The target was shikimate kinase from Actinomycetes.

Target sequence: MPPAAAAPGPRVVLVGPPGAGKSTVGAALAERWQLAVRDTDTDVETVAGKTVADVFVEDGEPRFRELERDAVTTALVEHDGVLALGGGAVLHPDTRAALHRYRDAGGIVVFLDVSLAHAAPRVGLNQSRPLLVGSPRAQWQALMDARRPVYEEVATVRVSTDGLRPGEVAEVIEHELGVQRVTEPGA

Starting minibinder sequence: LKFSPANQTAITSFTEYIYGQGEKAAAANKAGDINDAELEELLQVLFDDWAPVMAKIEQTAREEQQ

Modelled complex:
Amino acid sequence: MPPAAAAPGPRVVLVGPPGAGKSTVGAALAERWQLAVRDTDTDVETVAGKTVADVFVEDGEPRFRELERDAVTTALVEHDGVLALGGGAVLHPDTRAALHRYRDAGGIVVFLDVSLAHAAPRVGLNQSRPLLVGSPRAQWQALMDARRPVYEEVATVRVSTDGLRPGEVAEVIEHELGVQRVTEPGA
Amino acid sequence: LKFSPANQTAITSFTEYIYGQGEKAAAANKAGDINDAELEELLQVLFDDWAPVMAKIEQTAREEQQ
Repeated sequence: MPPAAAAPGPRVVLVGPPGAGKSTVGAALAERWQLAVRDTDTDVETVAGKTVADVFVEDGEPRFRELERDAVTTALVEHDGVLALGGGAVLHPDTRAALHRYRDAGGIVVFLDVSLAHAAPRVGLNQSRPLLVGSPRAQWQALMDARRPVYEEVATVRVSTDGLRPGEVAEVIEHELGVQRVTEPGA
Repeated sequence: LKFSPANQTAITSFTEYIYGQGEKAAAANKAGDINDAELEELLQVLFDDWAPVMAKIEQTAREEQQ
């Protein structure tokens, strides 16, 4: 059975860095719980009517974060399934406040943690030339170092995804939350 | 060339977005929703999107140092 819902809002919110498996683990949970998954990066592009890259070039990073904050706060009210946040969404003060209110109402925020060694192959961007300031590994680590305290602050529970398939991570999440797997009678 | 905290935030934010899109593309390819040629095209589009964003951030940083 899925975790008890907060009053209006998602059954679970997933946060974490790129390569943590938010999309695949979110899909695995949604399948096991027979719920929908929603992704705030997709929501931003839908509302903006253009790509995130165009938002950055035309409007700047602060505008992207405003759109992201609005997408998160909307999804926290509207979505009744699994909600995956963009990796940097937790940085906005309004989003952190909304997550604290969601948790105070009984909501569950899962920090999907991952080491550099396991994240790097999952992100698919191993080429040396696209990144401005060094190797992809160094840039990912700097991102995680800066954001780990925020992920830990907003999270109800932290779950490592190292060495686990998405379904195995979903089982760990169910165990940590004290819920039983959804098994259809006679399945 | 030195990046202000705001420039660093923009670099980190867009890099993270690009990594997330790469992860989604790789997952779609593994699932069979797109083939290897389609995956390569998507990754090329992601890199093409990255360049003008980074160029804008670098220009902003140069202007701040004048």

All structures and binding changes described here were computed, not measured.

In the first trial, the model said Y17E/Y19V/E23W greatly weakened the interface. In the starting binder's first helix, Tyr17 hydrogen-bonded to target Glu45, Tyr19 lay against a nonpolar target patch including Pro18, Val123 and Trp140, and Glu23 hydrogen-bonded to the backbone of target Gly19. The variant could not be placed reliably, and no single replacement could be blamed.

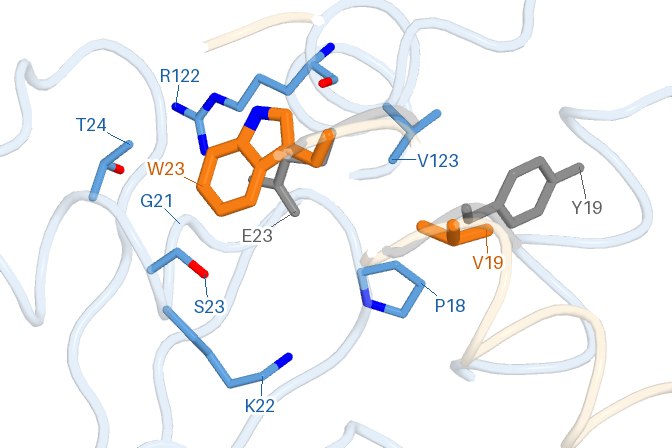
E23W and Y19V overlaid on the earlier pose near target Pro18, Lys22 and Val123, with old side chains gray, new ones orange and target residues blue. These views use one predicted model apiece and draw its polar contacts as dashes; some don't hold up in repeat predictions, and the text doesn't count them.

The E23P change seemed to hurt predicted binding badly. Binder Glu23 had also made a backbone-to-backbone hydrogen bond with target Val123. Proline lacks both a carboxylate and a backbone NH and tends to distort helices, which may explain why no dependable complex emerged.

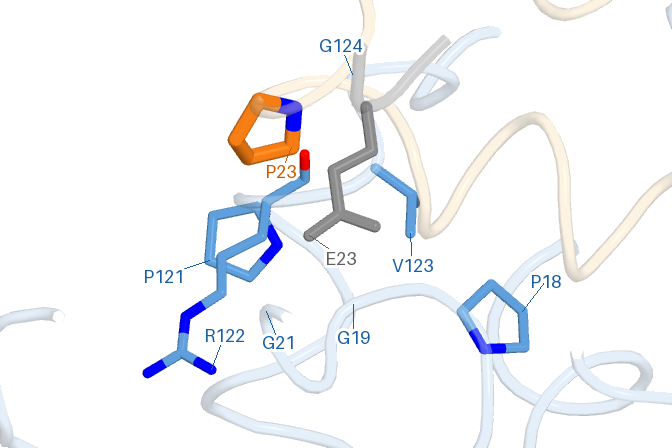
E23P overlaid on the earlier pose, near target Gly19, Arg122 and Val123.

The next trial made F14E, and the outcome for predicted binding was a steep decline. Binder Phe14 had rested against Val52, Ala53 and Phe56 on a target helix. The variant's placement was uncertain, plausibly because a charged side chain suited this nonpolar surface poorly.

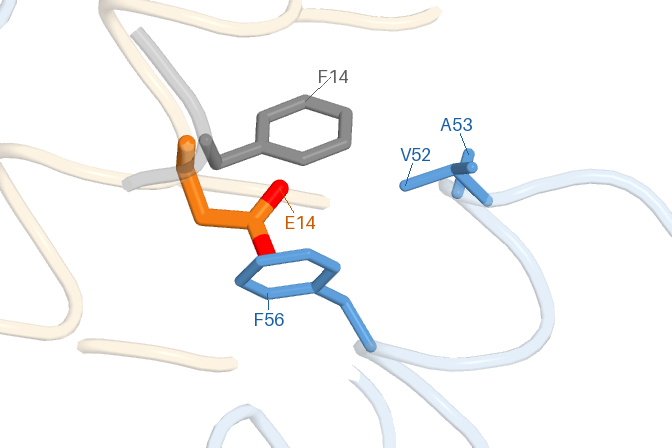
F14E overlaid on the earlier pose, beside target Val52, Ala53 and Phe56.

The Y17S variant looked, in the model, like a far worse binder than the starting design. The ring of binder Tyr17 had touched target Val52 while its hydroxyl reached Glu45. Serine kept a hydroxyl but was probably too short for either role, and no convincing bound arrangement was found.

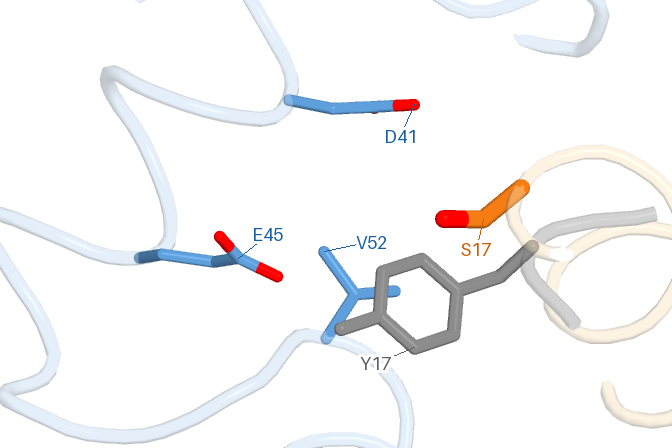
Y17S with target Asp41, Glu45 and Val52.

The W50S variant was expected to bind about as tightly as the starting design, which remained the best so far. Trp50, in the binder's second helix, had leaned on the target loop residues Leu131 and Leu132. Serine instead hydrogen-bonded to the Leu131 backbone, while binder Thr15 and Ile18 picked up contacts with these leucines, perhaps compensating for the missing ring.

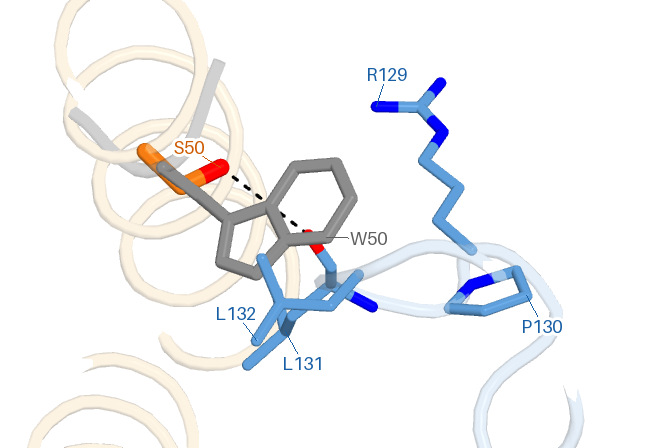
W50S beside the target loop from Arg129 to Leu132.

The model said A26R greatly strengthened the interface. Binder Ala26 had made no lasting contact, whereas arginine lay against target Val123 and Gly124 and hydrogen-bonded to the Val123 backbone. Its length and hydrogen-bond donors probably suited this site, although contacts also shifted elsewhere along the binder's first helix. A26R was carried forward.

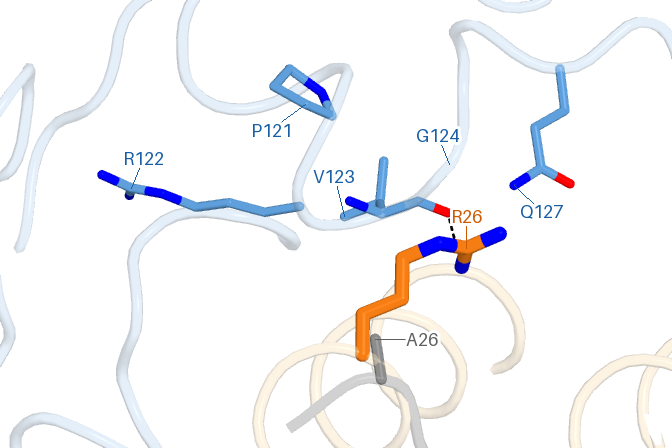
A26R with target Arg122, Val123, Gly124 and Gln127.

The E16N change seemed to hurt badly in the prediction, relative to the A26R design. Binder Glu16 had formed a salt bridge with target Arg147 and a hydrogen bond to the Gly88 backbone. Asparagine still touched target Pro18, Gly87 and Leu143 and hydrogen-bonded to Arg147, but lost the charge pairing and the backbone bond. This suggested that filling the site was not enough without glutamate's charge and reach.

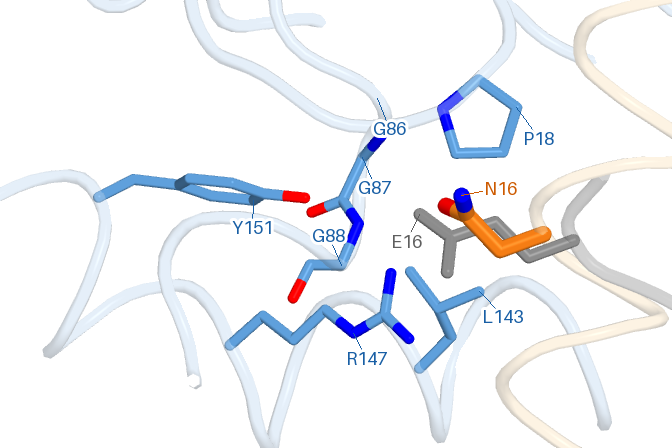
E16N among target Pro18, Gly87, Gly88, Leu143 and Arg147.

Next came F14I, and the outcome for computed binding was a large decline. Isoleucine made no steady contact where binder Phe14 had covered target Val52, Ala53 and Phe56, and binder Asp49 also lost touch with Ala53. Together with F14E, this implied that the position needed the ring's size and shape as well as its nonpolar character.

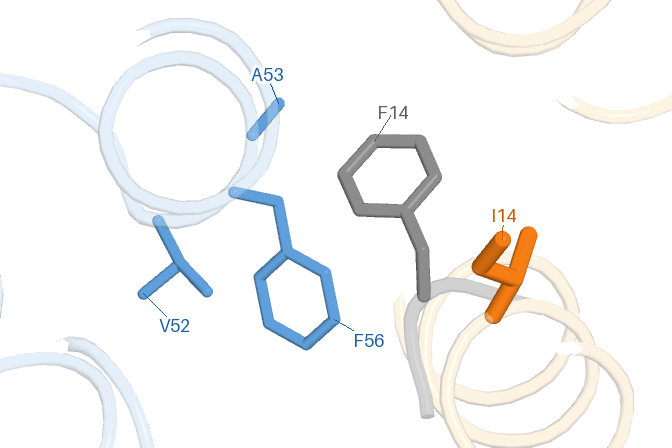
F14I with target Val52, Ala53 and Phe56.

The S13R/Y17H/R26K variant looked like a far worse binder in the model than the best design so far. Binder Ser13 had hydrogen-bonded to target Glu61 and Arg65, binder Tyr17 to target Glu45, and binder Arg26 to the backbone of target Val123. Arginine at position 13 might have been crowded or repelled by target Arg65, but the variant had no trustworthy placement and the three effects could not be separated.

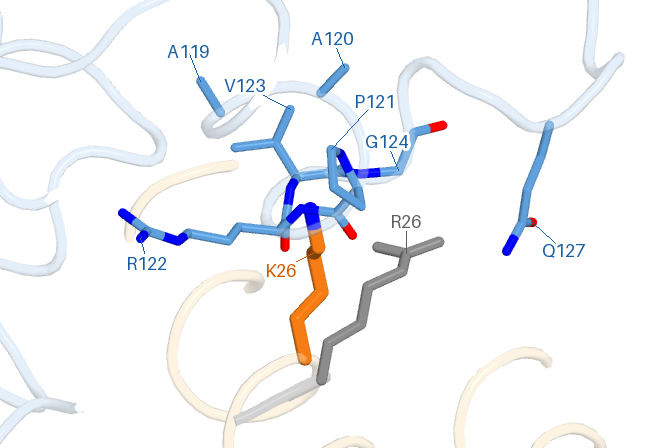
R26K overlaid on the earlier pose, near target Arg122, Val123 and Gly124.

The Y19M/F47K/W50Y variant was expected to bind much more tightly than the best design so far. In that design, binder Tyr19 touched target Pro18, Val123 and Leu125. Methionine kept these and added Leu132, Pro136 and Trp140, perhaps because a flexible chain fitted the nonpolar patch better, although tyrosine had also reached Pro136 and Trp140 in the starting design. Binder Lys47 touched target Arg129 as phenylalanine had, and binder Tyr50 retained the contacts with target Leu131 and Leu132. Binder Arg26 lost its hydrogen bond to the target backbone. No replacement could be credited alone, and all three were carried forward with A26R.

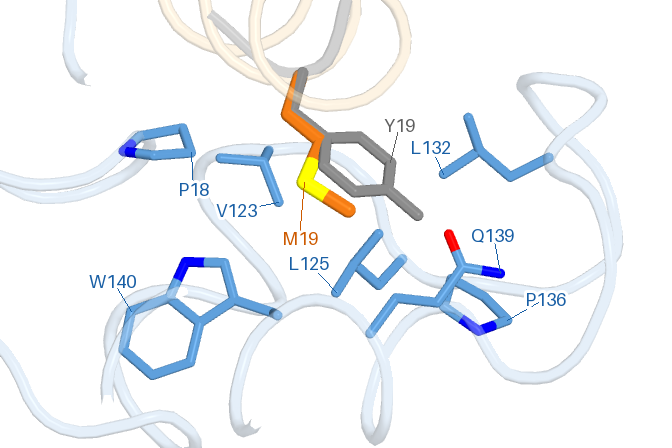
Y19M among target Pro18, Val123, Leu125, Leu132, Pro136 and Trp140.

The model said T9I left the interface about as strong as before. Binder Thr9 had only grazed target Glu61, and isoleucine made fuller contact. A nonpolar group against a charged side chain probably offered little, and the replacement was not kept.

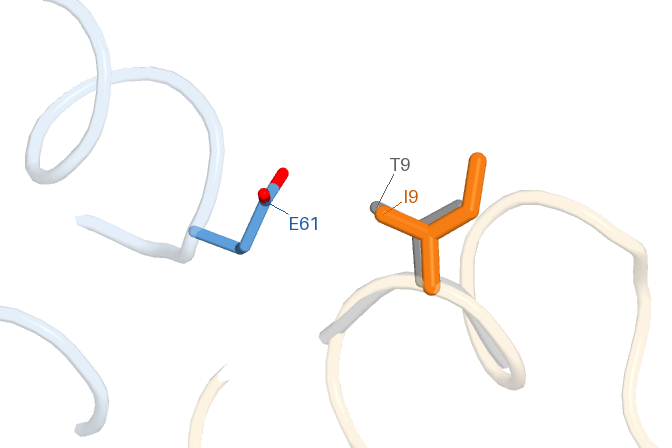
T9I beside target Glu61.

The P52R change seemed to help predicted binding. Binder Pro52 had merely brushed target Val57, whereas arginine formed a salt bridge with target Asp54. The new charge pair was a likely reason, and removing a proline may also have steadied the second helix. P52R joined the best design so far.

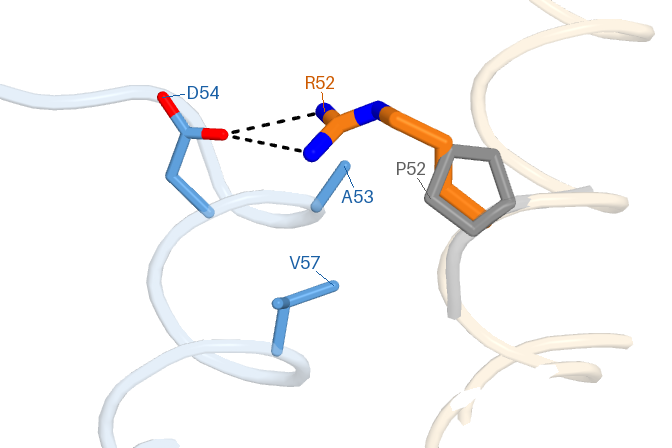
P52R with target Ala53, Asp54 and Val57.

Another trial made T15I/E16R/D49H, and the outcome for modelled binding was a sharp decline. Binder Thr15 had only skimmed target Leu132 and Gln139, binder Asp49 had touched target Ala53, and binder Glu16 had paired with target Arg147. The variant could not be positioned with confidence. Reversing the charge opposite Arg147 was a plausible cause, consistent with E16N, but was not tested alone.

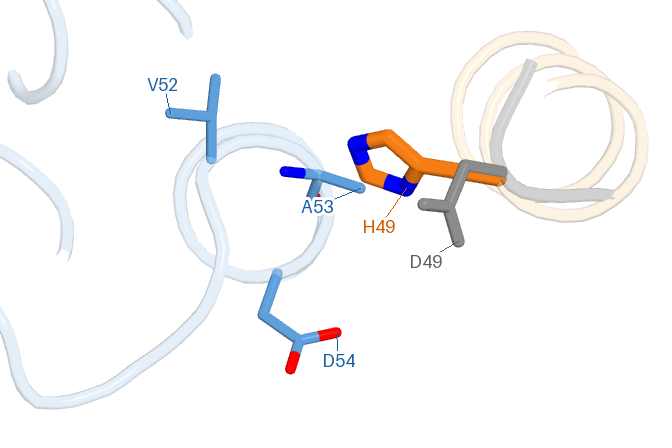
D49H overlaid on the earlier pose, near target Val52, Ala53 and Asp54.

The A37D variant looked like neither a better nor a worse binder in the prediction than the best design so far. Neither alanine nor aspartate at this second-helix position made steady contact with the target, and alanine was retained.

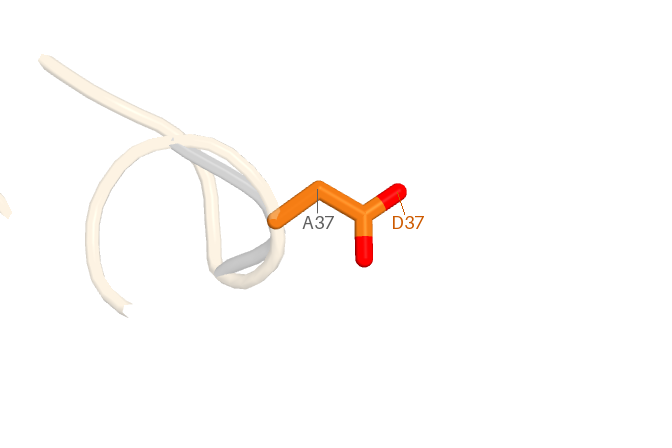
A37D, with no target residue near enough to draw.

The E58R variant was expected to bind about as tightly as the best design so far. Binder position 58 had no lasting target contact with either side chain, so the reversed charge presumably had little to act on. The replacement was not kept.

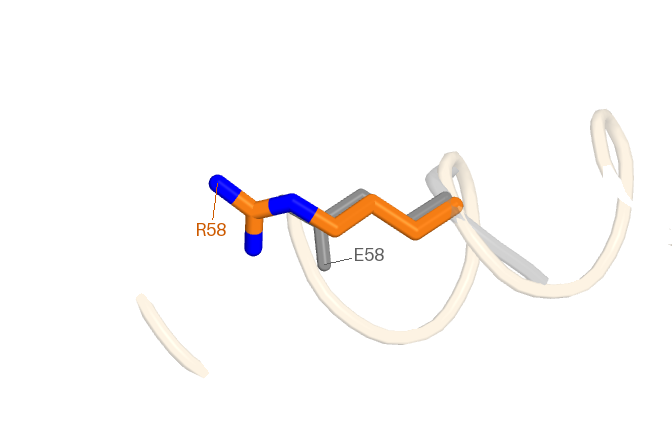
E58R, with no target residue close enough to show.

The best design overall carried Y19M/A26R/F47K/W50Y/P52R and was predicted to bind far better than the start.

Final sequence: LKFSPANQTAITSFTEYIMGQGEKARAANKAGDINDAELEELLQVLKDDYARVMAKIEQTAREEQQ

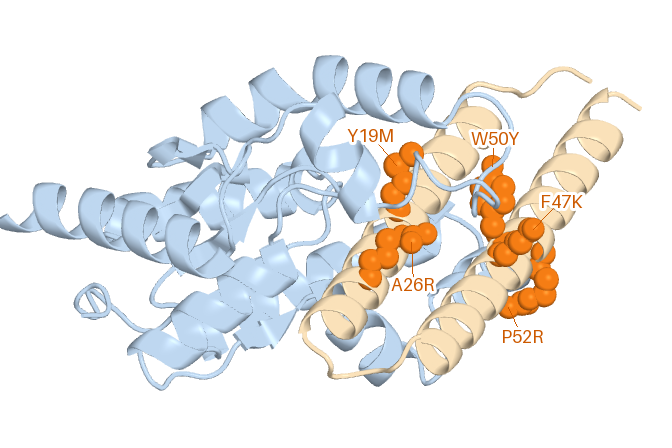
The whole final complex, with the target pale blue, the binder pale orange and side chains that differ from the start as orange spheres.

The predictions favored a first binder helix with an aromatic Phe14 against target Val52, Ala53 and Phe56, an acidic Glu16 opposite target Arg147, and a long, hydroxyl-bearing Tyr17 reaching target Glu45. They also favored long, basic side chains at binder positions 26, beside target Gly124, and 52, paired with target Asp54. Support was less direct for a small polar Ser13 near target Glu61 and Arg65, and for a flexible nonpolar Met19 near target Pro18 and Trp140, along with binder Lys47 and Tyr50, because the evidence came from combined replacements. Binder Glu23 hydrogen-bonded to the target backbone at Gly19 and Gly21 in the final design, but only proline was tried there alone.

The predictions argued against removing the ring at binder position 14 or 17, neutralizing position 16, or putting proline at 23. Position 50 tolerated serine, and the replacements tried at 9, 37 and 58 made little predicted difference.